Researcher: The target is the flagellar brake protein YcgR from Thauera aminoaromatica: MAELSTPSPASPAPLDGGRGDELEKFTLRGARQILQLLQDLITHRGLITAHTGGGHSFMTAVLKVDEERGRVVLDPSPDPQANRRALAAPRLTCVTQLDGIRIQFPLVGLGEGQDKGRPALFAPLPAEMLRLQRREFYRLQVPLAHELSCLLKAEDLARKPVEVSARVIDIGAGGVAVVVPTGAAEFVIGGTLPACRLALPDGEPIELDLEVRNLNRQTQRNGTEQLRVGLRFAALPRAADTRIQRYIFKTERALNAKARGGL

The starting nanobody, numbered sequentially, is: DVQLVESGGGLVQAGGSLRLSCAASGFTFSSPAMYWGRQAPGKGREWVSGITSTGTSTAYASSVKGRFTISRDNAKNTLYLQMNNLKPEDTALYYCAREWPSFDAYIMEFMQHWGQGTQVTVSS

Modeller: Every structure and binding change here is a prediction, not a measurement.

Researcher: In the binder's CDR3, E99 rests against target G54, and W100 grazes target I189. Is the mutant with E99→D and W100→E expected to keep, gain or lose binding?

Modeller: Likely to lose a great deal, and no reliable pose emerges. The shorter acid may fall short, or removing tryptophan may destabilize the loop, but the two effects can't be separated.

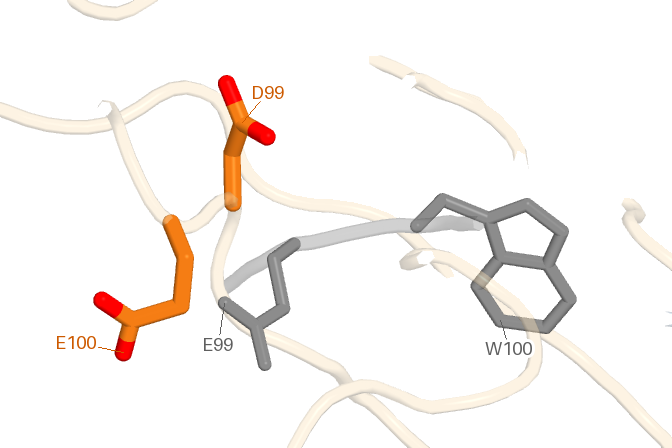
E99→D and W100→E, old binder overlaid on the new pose, with old side chains gray, new ones orange, and no target residues (otherwise blue) within drawing range. Only one of the repeated predictions is pictured each time, with dashes for its possible hydrogen bonds; the text goes by what most predictions agree on, which may be fewer bonds.

Researcher: The backbone of T54 in CDR2 hydrogen-bonds to target R159. Is T54→G an upgrade over the working design?

Modeller: No, a predicted sideways move, so threonine stays. Glycine's backbone bonds to target E186 instead, while binder S53 loses its backbone bond there. The gains and losses may simply cancel.

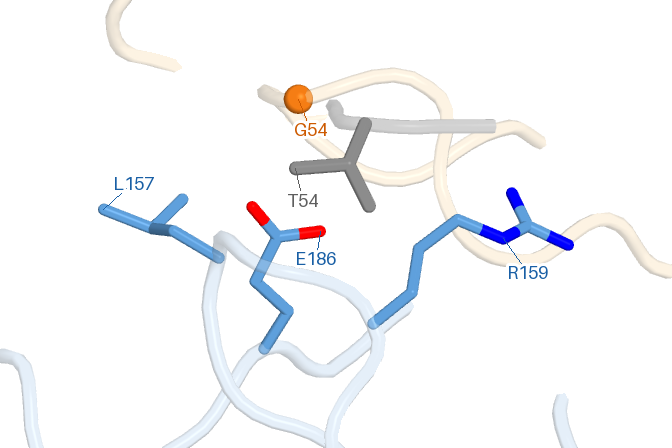
T54→G beside target L157, R159 and E186.

Researcher: F110 in CDR3 leans on target R91. Suppose someone swaps in F110→W. Would that be an upgrade?

Modeller: No, a predicted downgrade. Tryptophan lies against target H51 and G53 through G55, but the binder shifts, and its S53 and T54 lose their bonds to target E186 and R159. Accommodating the larger ring may pull CDR2 out of position.

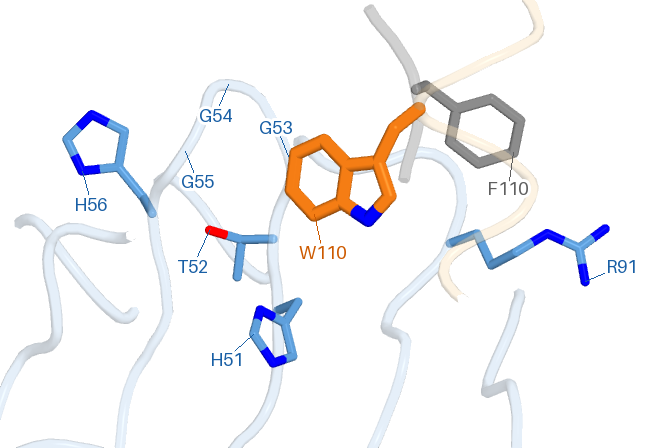
F110→W with target H51, G53, G54, G55 and R91.

Researcher: Back at binder T54, with its backbone bond to target R159, should T54→A keep, gain or lose binding?

Modeller: Likely to keep it, leaving the working design unchanged. Alanine retains that bond and rests against R159, although binder T52 and S53 lose contacts with target E186. Threonine's side chain seems to contribute little.

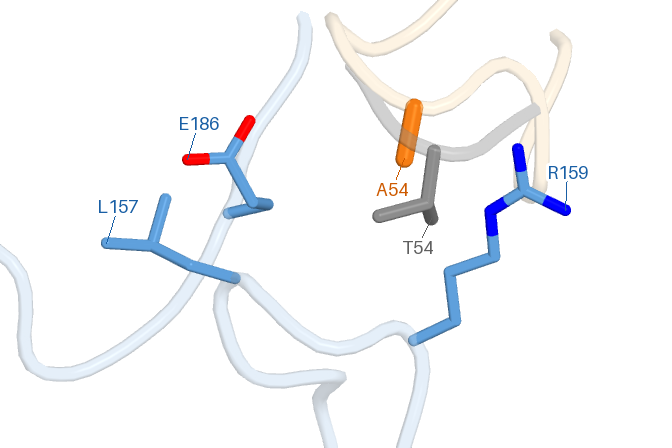
T54→A beside target L157, R159 and E186.

Researcher: Is T54→S, at that same contact with target R159, an upgrade?

Modeller: Yes, a predicted upgrade, and it becomes the working design. Serine's backbone bonds to target R159 and E186, and its hydroxyl also reaches E186, though binder S53 loses its backbone bond. Glycine and alanine lack that hydroxyl, while threonine's methyl group may hinder its placement.

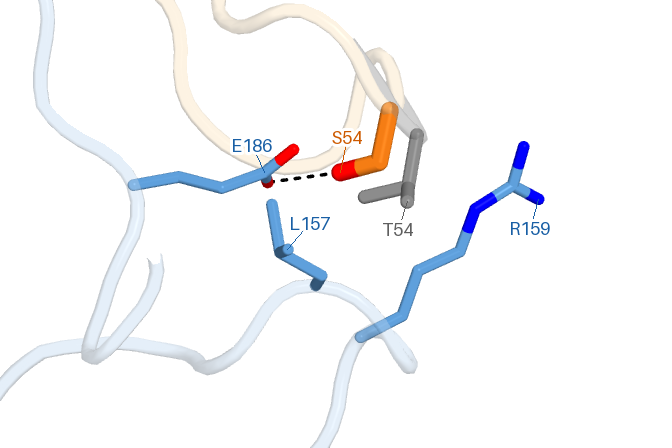
T54→S beside target L157, R159 and E186.

Researcher: T52 in CDR2 nestles against target E186, F187 and V188. Suppose it becomes T52→K. Would binding improve?

Modeller: No, a large predicted downgrade, with no dependable docking. Despite the nearby acid, lysine is probably too long for this close fit.

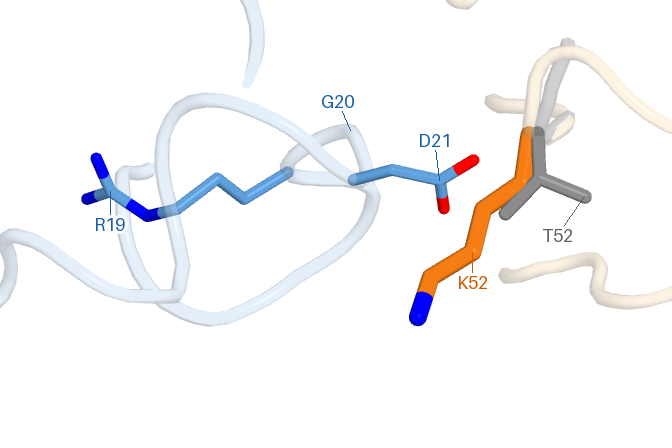
T52→K, old binder overlaid on the new pose, with target R19, G20 and D21.

Researcher: Binder S53 and S54 both bond to target E186, and S54 also to target R159. Should S53→R with S54→E keep, gain or lose binding?

Modeller: Likely to lose it heavily, and the binder's placement becomes uncertain. Both hydroxyls disappear, and the new glutamate could repel target E186, though neither mutation can be blamed alone.

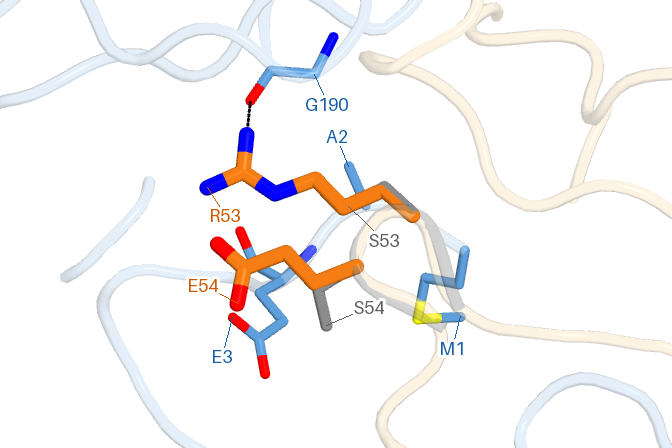
S53→R and S54→E, old binder overlaid on the new pose, with target M1, A2, E3 and G190.

Researcher: In CDR2, T52 fits against target E186 through V188, while T56 bonds to target E155 and touches target R159. Is T52→M with T56→N an upgrade?

Modeller: No, a steep predicted downgrade without a trustworthy pose. Methionine may crowd position 52, as suspected for lysine, but asparagine could contribute too.

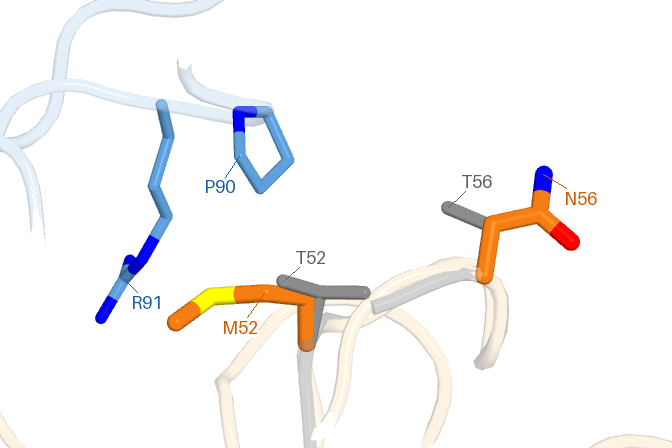
T52→M and T56→N, old binder overlaid on the new pose, with target P90 and R91.

Researcher: Next to binder T56 and its bond to target E155, binder S57 brushes target E155 and V188. Would swapping in T56→E and S57→L be an upgrade?

Modeller: No, binding is expected to be far worse, and no convincing complex forms. An acid facing target E155 could be repelled, and leucine adds bulk beside it.

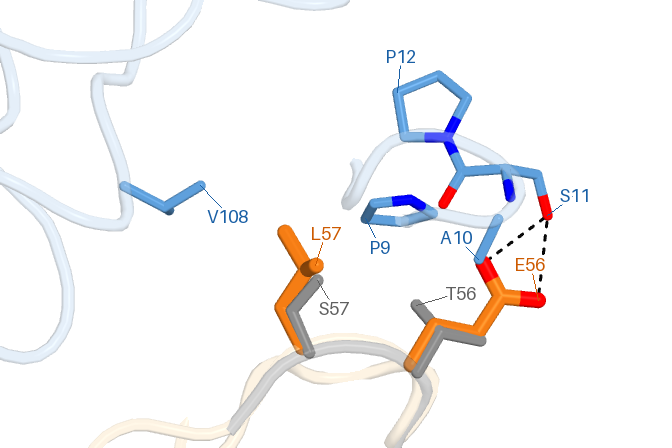
T56→E and S57→L, old binder overlaid on the new pose, with target P9 through P12 and V108.

Researcher: Binder T56 still contacts target E155 and R159, while M108 in CDR3 skims target R91 and T93. Is T56→G with M108→A expected to keep, gain or lose binding?

Modeller: Likely to gain, so both join the working design. G56 hardly reaches threonine's former partners, but binder S57 now bonds to target E155, and A108's backbone bonds to target R91. Smaller side chains may let the loops settle better, though either mutation could be responsible.

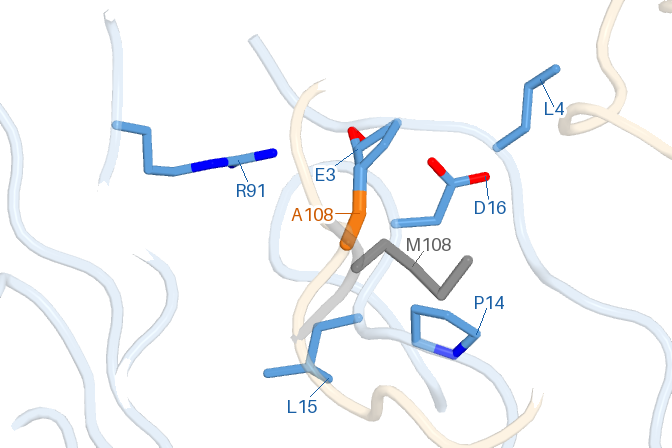
M108→A with target E3, L4, P14, L15, D16 and R91.

Researcher: P32 in CDR1 has no lasting target contact, while binder S54 bonds to target R159 and E186. Is P32→Y with S54→K an upgrade?

Modeller: No, a predicted downgrade. Y32 finds no steady partner, and K54 lies against target R159 without serine's hydrogen bonds. Binder S57 also lets go of target E155 as the pose moves. Disruption of this CDR2 network is a plausible cause.

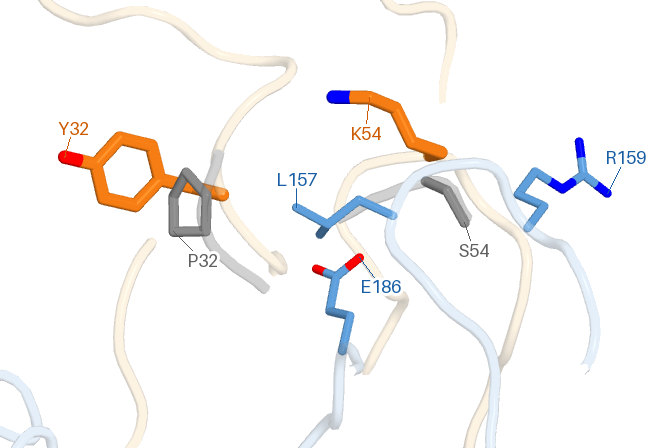
S54→K and P32→Y, with target L157, R159 and E186.

Researcher: Binder F110 now rests on target P90, and binder P32 remains unengaged. Suppose someone combines P32→Y with F110→Y. Would that be an upgrade?

Modeller: Yes, a predicted upgrade, and both are carried forward. Y32 now lies against target R217 and hydrogen-bonds to it, Y110 touches target G53 and P90, and binder T52 gains a bond to target E186. The tyrosines seem to extend the interface while preserving CDR2's contacts, but their separate contributions are unknown.

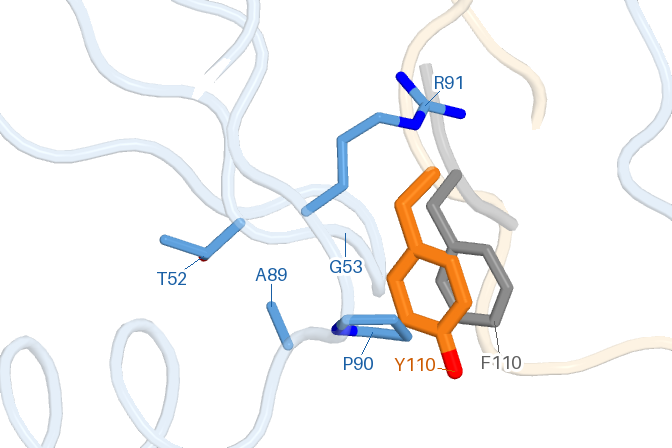
F110→Y with target T52, G53, A89, P90 and R91.

Researcher: Y35 in CDR1 covers target V188 and I189 and bonds to the latter's backbone, while binder Y110 touches target G53 and P90. Should Y35→D with Y110→F keep, gain or lose binding?

Modeller: Likely to lose much of it, with no settled pose. Earlier working designs tolerate F110, so suspicion falls on D35, a short, charged side chain facing a hydrophobic patch.

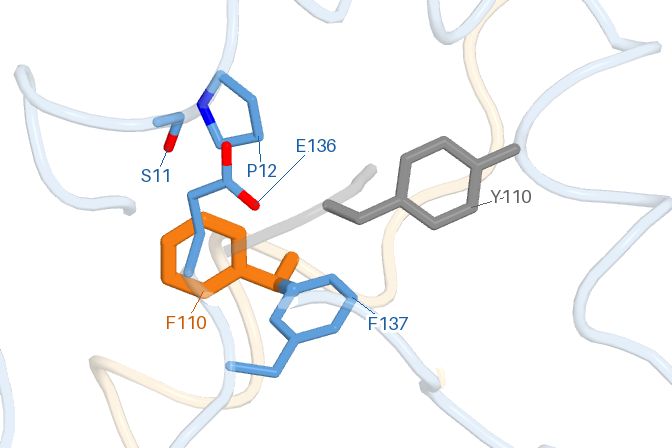
Y110→F, old binder overlaid on the new pose, with target S11, P12, E136 and F137.

Researcher: Binder G56 only grazes target E155 and R159, and S102 in CDR3 bonds to target N214. Is G56→Q with S102→E an upgrade?

Modeller: No, a large predicted downgrade. Q56 meets target R159, and E102 keeps the N214 bond while adding a salt bridge to target R102. However, the pose shifts, and binder A33 and T52 lose contacts along target E186 through V188. Those losses may outweigh the salt bridge, whichever mutation causes them.

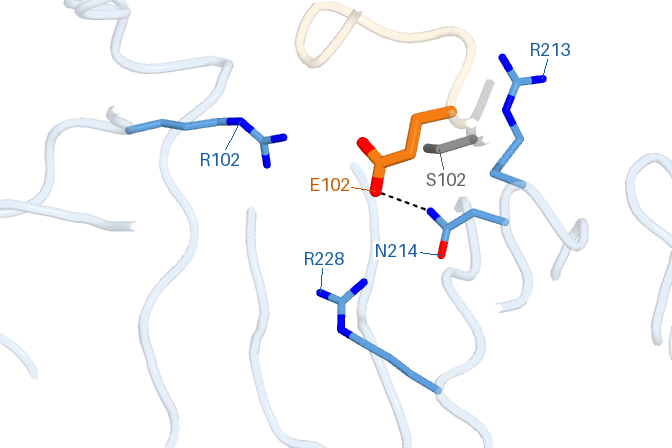
S102→E with target R102, R213, N214 and R228.

Researcher: Which design ranks best overall?

Modeller: The one carrying P32→Y, T54→S, T56→G, M108→A and F110→Y, predicted to bind far better than the start: DVQLVESGGGLVQAGGSLRLSCAASGFTFSSYAMYWGRQAPGKGREWVSGITSSGGSTAYASSVKGRFTISRDNAKNTLYLQMNNLKPEDTALYYCAREWPSFDAYIAEYMQHWGQGTQVTVSS

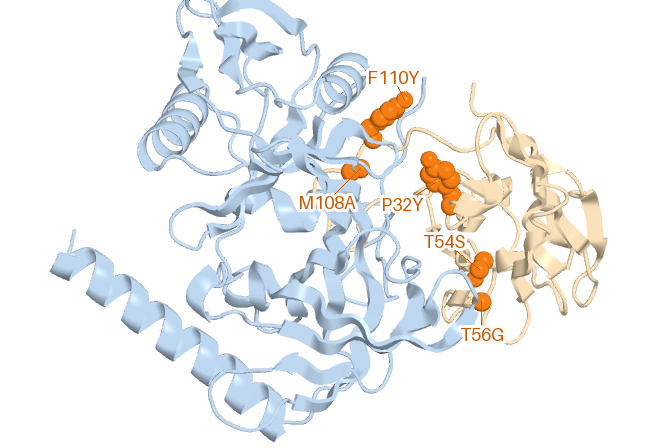
The final complex, target pale blue and binder pale orange, with side chains that differ from the start as orange spheres.

Researcher: What does this target want from a binder?

Modeller: The predictions favor a close fit around the target's stretch from E186 to G190. Binder Y35 supplies a ring and a hydroxyl there, supported by A33, W47 and A59. In CDR2, they favor small hydroxyl side chains, with T52, S53 and S54 bonding to target E186 and S57 to target E155, alongside glycine at 56.

In CDR3, S102 bonds to target N214, small A108 offers its backbone to target R91 and T93, and Y110 meets target G53 and P90. In CDR1, Y32 engages target R217. The modelled interface also rests on binder positions never varied here: aromatic F103 and acidic D104 at target R213, and hydrophobic Y106 and I107 along the target strand around Q104.

The predictions disfavor lysine at binder position 52 and tryptophan at 110. On the weaker evidence of paired mutations, they also disfavor larger or charged residues elsewhere in CDR2, and acids at 35, 100 or 102.